# A minibinder on the surface of a DUF4123 domain

An aspartate on a loop marked the site chosen on the DUF4123 domain-containing protein from Burkholderiaceae. It offered a negative charge beside an otherwise largely nonpolar stretch, which an 85-residue minibinder covered with its β-sheet. Every structure and every effect on binding described here came from a model's prediction and assessment of the interface, not from measurement.

Target sequence: MSAALDEILDRAIYRFGPLARLYALVDGMLAQMHGFGYPEPGAGSWGLFSMTADAPLVQAGPWLMDTAKATASNLAVATGLAAGAGGTSWLISQQDLRPLADALTQRLNARMPDGTVSLVRWYDARLLPEIAGGVMTQEQREMFFMPVVDWMVEVGGQLTRVWTSYA

Starting binder: MRKFRVFVRGIENLDDGRIVLLLRIEEGERYYHAMVFVDQRNEFNFEYVGNEDAPEELKREIERAVEEDPNVKRAVAAMRRMQAQ

Co-folded model of the target and the binder:
Amino acid sequence: MSAALDEILDRAIYRFGPLARLYALVDGMLAQMHGFGYPEPGAGSWGLFSMTADAPLVQAGPWLMDTAKATASNLAVATGLAAGAGGTSWLISQQDLRPLADALTQRLNARMPDGTVSLVRWYDARLLPEIAGGVMTQEQREMFFMPVVDWMVEVGGQLTRVWTSYA
Amino acid sequence: MRKFRVFVRGIENLDDGRIVLLLRIEEGERYYHAMVFVDQRNEFNFEYVGNEDAPEELKREIERAVEEDPNVKRAVAAMRRMQAQ
Repeated sequence: MSAALDEILDRAIYRFGPLARLYALVDGMLAQMHGFGYPEPGAGSWGLFSMTADAPLVQAGPWLMDTAKATASNLAVATGLAAGAGGTSWLISQQDLRPLADALTQRLNARMPDGTVSLVRWYDARLLPEIAGGVMTQEQREMFFMPVVDWMVEVGGQLTRVWTSYA
Repeated sequence: MRKFRVFVRGIENLDDGRIVLLLRIEEGERYYHAMVFVDQRNEFNFEYVGNEDAPEELKREIERAVEEDPNVKRAVAAMRRMQAQ
């Protein structure tokens, strides 16, 4: 975990208490296609497509990882994607893994303003900044990001903050 | 009357110029899932997930529906434009 992420997490813990935790959000298809392999089921990790209509695709879908509890193998996928072109999202939340995963799963079925159902791949770290800044209204951002204190993306080792509750 | 609904759940460029799509296909209450590879000649190659043994006639119907789907066409076209940059 980079020094920048450590500092951000420390600030969140100071501000919001010891329940603030750092999560990785990894696109499983990108992990596979960029040579890291799919994330695996295990401690501290949850595939967001689990228990949804897309459950058969869960390996290739978005994976949420509690960085304090996830396996070294899964965390290596997250850090590898962050350093490369695929990208990783980093979230700080006071929620435990499963409640946060459930909240994010509810966001998988967001409908675009034109009525289309399947278009918003916010879990792709390369796309989220444009989705949040260019597509969502301020009210939509406030609702979408409500489960988190901080949401960052890291592509090619470049960390970008997309949302923060911290002034 | 549409028989299938197609949902794009993932898309990426491969180093060899192919595009890979992660799809859910719905027919009423039935779900089908596939990884679909689209080559440089826009030929589609399907890898079904969990329904590999489905009848060949059904697979041909699904494949036609996917290849003709406007959302799939838009996603592939958008990805091709990114490749050209």

That aspartate, Asp54, formed salt bridges with the binder's Arg9 and Arg24. Nearby, binder His33 lay against the target's Pro56 and Leu57. Further along, the binder's Glu12, Leu14, Val20 and Leu22 met a helical patch comprising target Met29, Leu30, Met33 and Ala60. Each variant was made from the running best and compared with it.

## The first two strands

Changing Glu12 to Asp, on the binder's first strand, increased predicted affinity. Glutamate had touched target Met29, Leu30 and Met33 and formed a salt bridge with Arg126. Aspartate, one methylene shorter, kept the salt bridge and Leu30, gave up the methionines and hydrogen-bonded to target His34. The backbone of binder Ile11 also bonded to target Arg126, although binder Arg9 lost its packing against Asp54. The shorter side chain may have let the strand settle better in this pose. The variant became the running best.

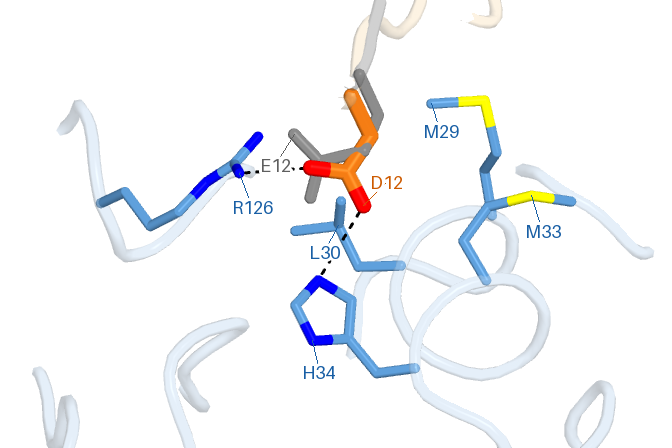
Glu12 to Asp beside target Met29, Leu30, Met33, His34 and Arg126, with the old side chain gray, the new one orange and the target's residues blue. In every panel, a dashed line is a polar contact in that particular model; the description keeps to bonds found in a majority of the models.

Val20 to Ala, on the second strand, left predicted binding about the same. Valine had reached target Met29 and Met33, whereas alanine touched only Met33. Binder Val8, Arg9 and Asp12 picked up contacts with target Arg121, Leu119 and Met33, respectively, perhaps offsetting the loss. Valine was retained.

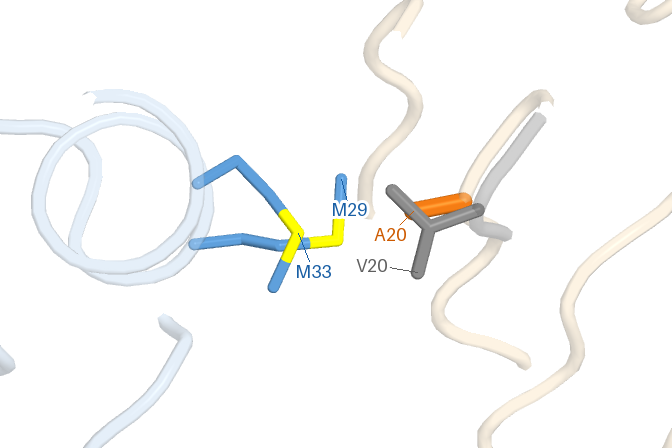
Val20 to Ala, with target Met29 and Met33.

With Ile11 to Tyr, on the first strand, predicted binding was weaker. Isoleucine had bonded through its backbone to target Arg126. Tyrosine instead lay against Leu119 and Arg121 and hydrogen-bonded to both, and the binder shifted. Binder Arg9 gained a bond to target Asn109 but lost its backbone bond to Tyr123, while binder Asp12 left target His34 and approached the like-charged Asp27. Accommodating the ring apparently cost more than its contacts returned, and Ile11 stayed.

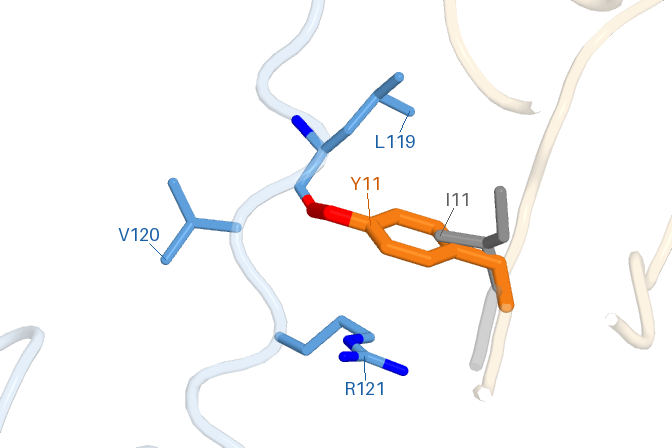
Ile11 to Tyr, with the old binder laid onto the new pose, beside target Leu119, Val120 and Arg121.

## The third strand

Predicted affinity decreased sharply with His33 to Arg, on the binder's third strand. Histidine had hydrogen-bonded to the backbone of target Ala53 while resting against Pro56 and Leu57. With arginine, the complex could not be modelled reliably, so its contacts were unknown. A long, charged chain plausibly could not replace a compact ring that served both polar and nonpolar neighbors. The substitution was discarded.

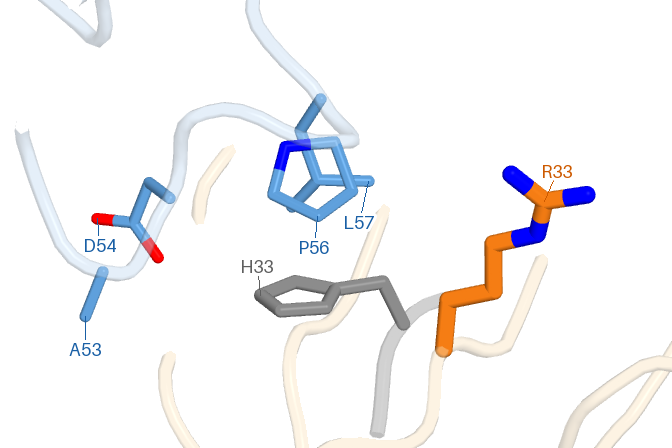
His33 to Arg, with target Ala53, Asp54, Pro56 and Leu57.

Further along that strand, Met35 to Ile made predicted binding stronger. Methionine had only grazed target Met29, Met33 and Tyr38, whereas isoleucine sat firmly against Met29. Its β-branched side chain suits a strand and may have offered a better-defined nonpolar surface.

The pose also moved. Binder Arg9 regained its packing against target Asp54 and bonded to Asn109, and binder Ile11 met target Arg121. The hydrogen bonds from the binder's first strand to target Tyr123, Arg126 and His34 were lost, so the gain may reflect the whole rearrangement. This variant was carried forward.

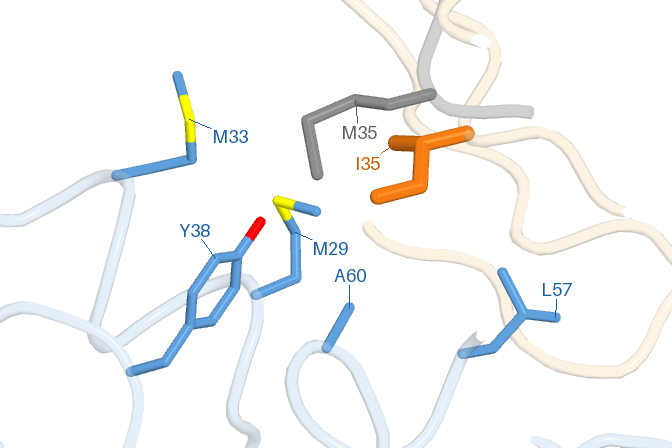
Met35 to Ile, with target Met29, Met33, Tyr38, Leu57 and Ala60.

## The first strand and the second helix

Asp12 to Gln had no appreciable effect on predicted affinity. In the shifted pose, the binder's aspartate touched target Leu30 and lay near the negative charges of Asp27 and Asp124. Neutral glutamine removed that clash of charges, hydrogen-bonded to Asp27 and added contact with Met29. The contacts did not explain why these apparent improvements brought nothing. Asp12 remained.

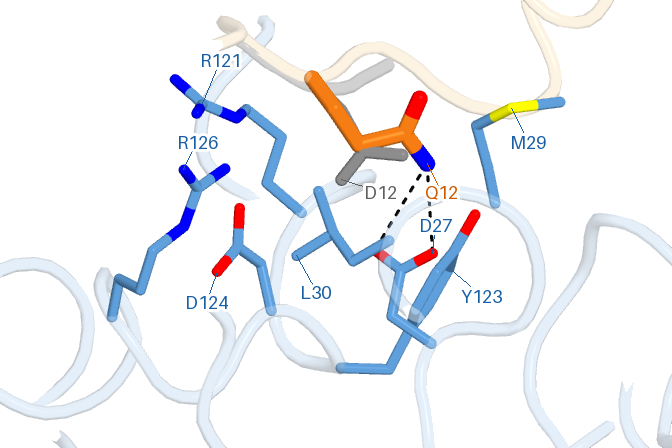
Asp12 to Gln, with target Asp27, Met29, Leu30, Arg121, Asp124 and Arg126.

A variant combining Ile11 to Glu with Met79 to Leu, in the second helix, also left predicted binding essentially unchanged. Both binder positions touched target Arg121 before and after. Glutamate added backbone hydrogen bonds to Arg121 and Tyr123, and binder Met82 reached target Leu127. Backbone bonds need no particular side chain, and the new carboxylate formed no salt bridge with the arginine. Neither substitution was kept.

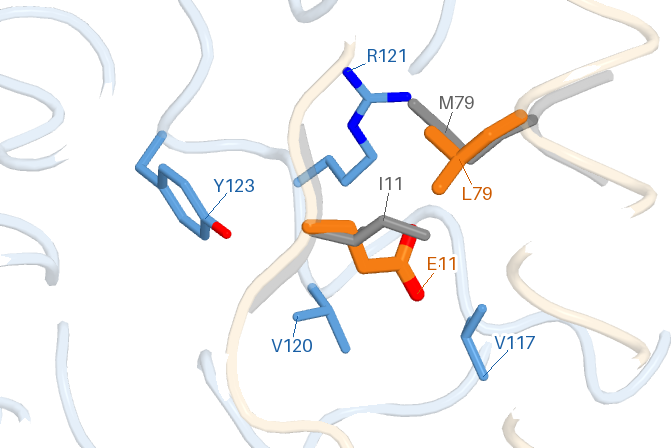
Ile11 to Glu and Met79 to Leu, with target Val117, Val120, Arg121 and Tyr123.

Predicted affinity decreased when Arg9 to Ile was paired with Asp12 to Glu, both on the first strand. Isoleucine kept arginine's contacts with target Phe49 and Asp54 and added Leu57, but could not supply the salt bridge to Asp54 or the hydrogen bond to Asn109. Glutamate exchanged target Leu30 for Met29 and paired with Arg121, while remaining near Asp27 and Asp124. Binder His33 gained a bond to target Asp54. Losing arginine's polar interactions was a plausible cause, but the substitutions were not tested apart in this pose. The running best stood.

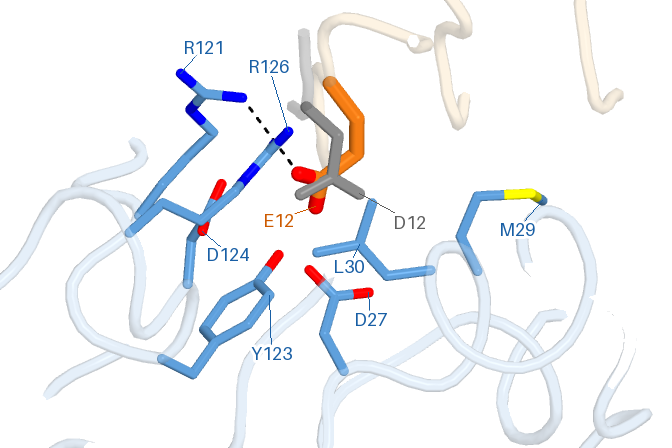
Asp12 to Glu, with target Asp27, Met29, Leu30, Arg121, Asp124 and Arg126.

For Ala75 to Gln, in the second helix, predicted affinity held level. Both residues touched target Val117, whose hydrocarbon side chain offered no partner for glutamine's amide. Alanine was kept.

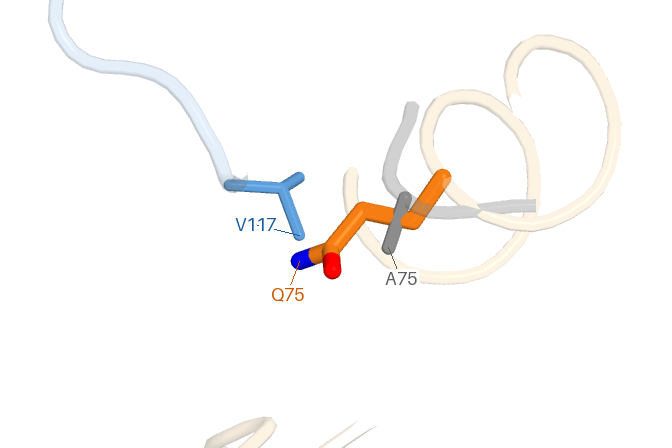
Ala75 to Gln, with target Val117.

## Facing the target's helices

His33 to Arg, now on the third strand of the design carrying Ile35, made predicted binding much weaker. Histidine had still bonded to the backbone of target Ala53 and touched Pro56 and Leu57, and arginine again yielded no dependable model of the complex. The same result in both poses suggested a lasting preference at this position, and His33 stayed.

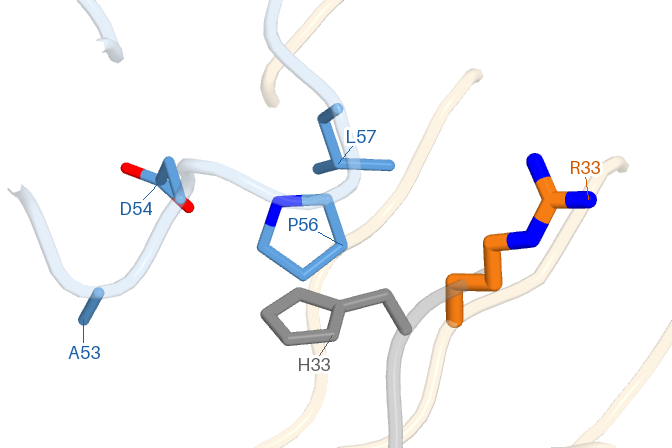
His33 to Arg, with target Ala53, Asp54, Pro56 and Leu57.

A large decrease in predicted affinity followed Val20 to Leu on the second strand. Both side chains touched target Met29, and binder Val8 even gained contact with target Leu119, so the contacts gave no explanation. Since alanine had been tolerated earlier, the position may have had little room for anything longer than valine. Leucine was dropped.

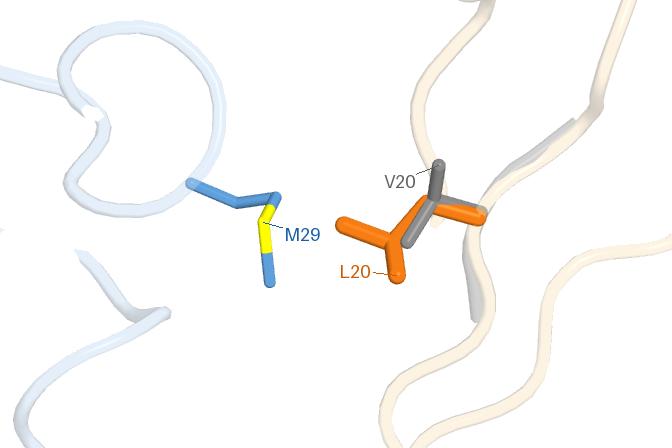
Val20 to Leu, with target Met29.

Leu14 to Pro, in the loop after the first strand, together with Met82 to Glu in the second helix, increased predicted affinity. Proline preserved leucine's contact with target Met33 and may have stiffened the loop. Methionine had only skimmed target Arg121, Leu127 and Glu130, whereas glutamate formed a salt bridge with Arg121. Binder Ile11 added a backbone bond to target Tyr123 and binder Asp12 reached target Met29, while binder Met79 lost touch with Arg121. Either substitution, or both, could have been responsible. The pair entered the running best.

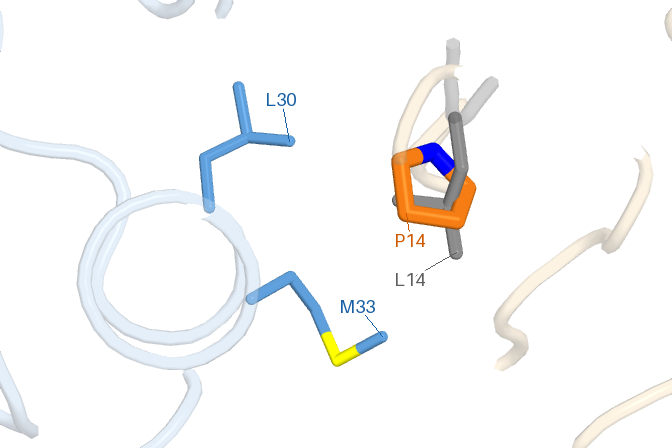
Leu14 to Pro, with target Leu30 and Met33.

## Across the sheet

Predicted binding was much the same with Leu23 to Val on the second strand and Tyr31 to Phe on the third. Binder position 23 was only marginally in contact with target Leu57 either way. Phenylalanine met target Ala53 as tyrosine had, suggesting that the ring supplied this contact without help from the hydroxyl. Binder Met79 returned to target Arg121. Neither substitution was adopted.

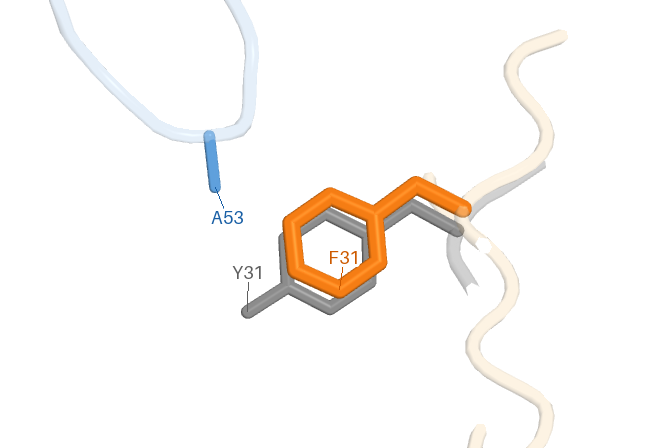
Tyr31 to Phe, with target Ala53.

Ile11 to Leu, on the first strand, was neutral for predicted affinity. Leucine lost isoleucine's contact with target Leu119 but still touched Arg121 and kept the backbone bonds to Arg121 and Tyr123. Binder Met79 again met target Arg121. Like the glutamate variant, this suggested some freedom of side chain here, though not enough for tyrosine. Isoleucine remained.

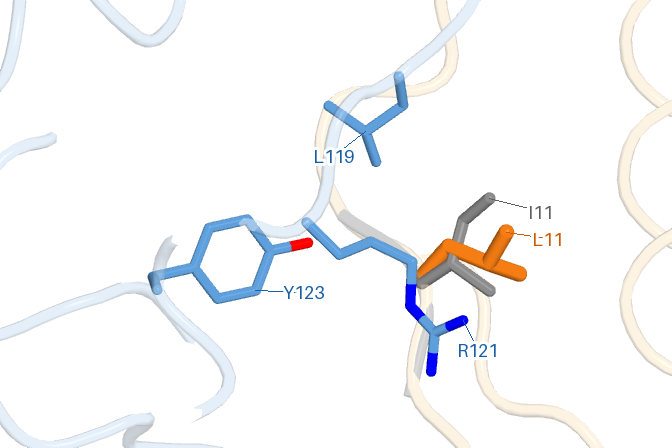
Ile11 to Leu, with target Leu119, Arg121 and Tyr123.

Combining Asp12 to Tyr on the first strand with Arg74 to Glu in the second helix weakened predicted binding. Tyrosine kept aspartate's contacts with target Met29 and Leu30, added Met33 and hydrogen-bonded to Asp27. However, binder Ile11 lost its backbone bond to target Tyr123, and target Arg126 lost both its bond to the backbone of binder Asn13 and its salt bridge with binder Asp15. The ring may have displaced this segment. Binder position 74 had no consistent contact in either form, but an effect of its charge reversal could not be excluded. Both substitutions were set aside.

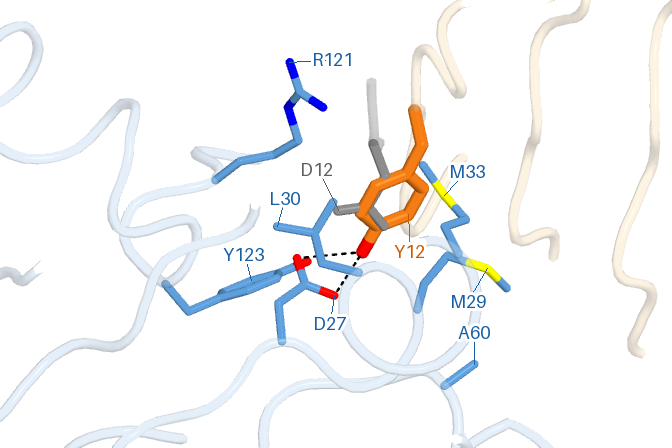
Asp12 to Tyr, with target Asp27, Met29, Leu30, Met33, Arg121 and Tyr123.

Arg24 to Asn, on the second strand, decreased predicted affinity greatly. Arginine had lain along target Ala53 and Asp54 and paired with the aspartate's charge. The short, neutral asparagine managed only a hydrogen bond to Asp54, which suggested that charge, reach or both mattered. Arginine was retained.

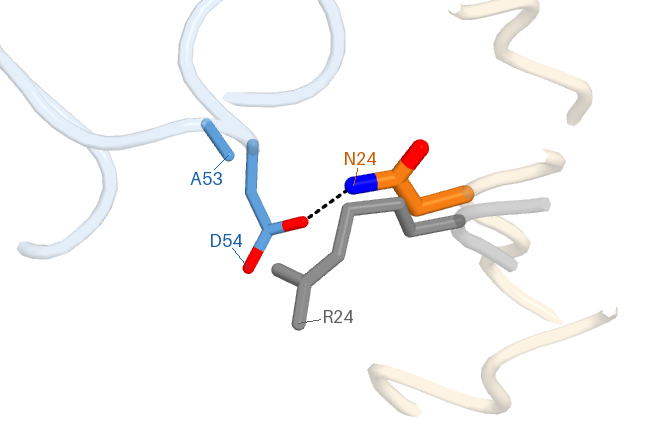
Arg24 to Asn, with target Ala53 and Asp54.

With Leu22 to Tyr, on the same strand, predicted binding was far weaker. Leucine had rested against target Ala60, and the tyrosine variant could not be placed on the target with confidence. A rigid ring with a polar tip was probably a poor fit for this nonpolar spot, although no contacts were available to confirm it. Leu22 stayed.

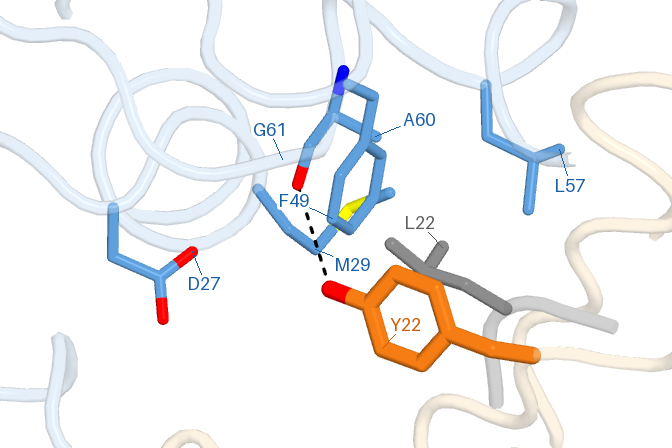
Leu22 to Tyr, with target Asp27, Met29, Phe49, Leu57, Ala60 and Gly61.

## The interface as a whole

The best design overall carried Glu12 to Asp, Leu14 to Pro, Met35 to Ile and Met82 to Glu. Its predicted binding was much stronger than that of the starting binder, and its interface was modelled with confidence.

Final binder: MRKFRVFVRGIDNPDDGRIVLLLRIEEGERYYHAIVFVDQRNEFNFEYVGNEDAPEELKREIERAVEEDPNVKRAVAAMRREQAQ

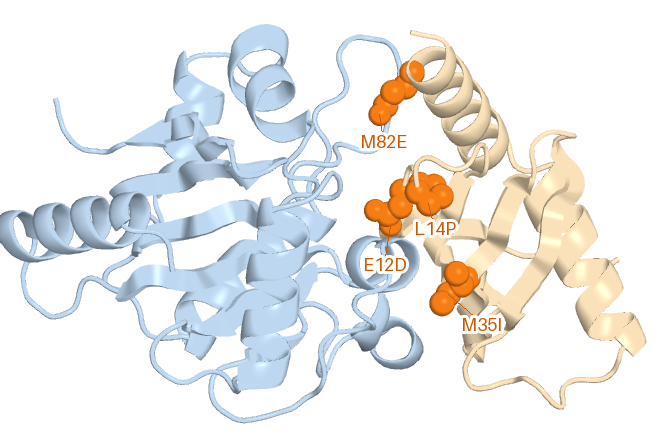
The final complex, with the target pale blue, the binder pale orange and the side chains that differ from the start as orange spheres.

The predictions favored long, positive side chains around the target's Asp54: Arg24 most clearly, and probably Arg9. Beside them, binder His33 supplied a compact ring against target Pro56 and Leu57 and a hydrogen bond to the Ala53 backbone. The target's helical patch was best served by modest nonpolar side chains, with binder Val20 and Ile35 on Met29, Leu22 on Ala60, and Pro14 and Phe37 on Met33.

Along the target's loop from Leu119 to Arg126, the favored design combined backbone hydrogen bonds from binder Ile11 and Asn13 with acidic partners for the arginines, Asp15 for Arg126 and Glu82 for Arg121, though neither acid was tested alone. Aspartate or glutamine served about equally at binder position 12.

The predictions argued against shortening and neutralizing the binder's Arg24, putting arginine at 33, lengthening Val20 to leucine, or placing tyrosine at 11, 22 and possibly 12. On this surface, extra bulk was not rewarded even when it made new contacts.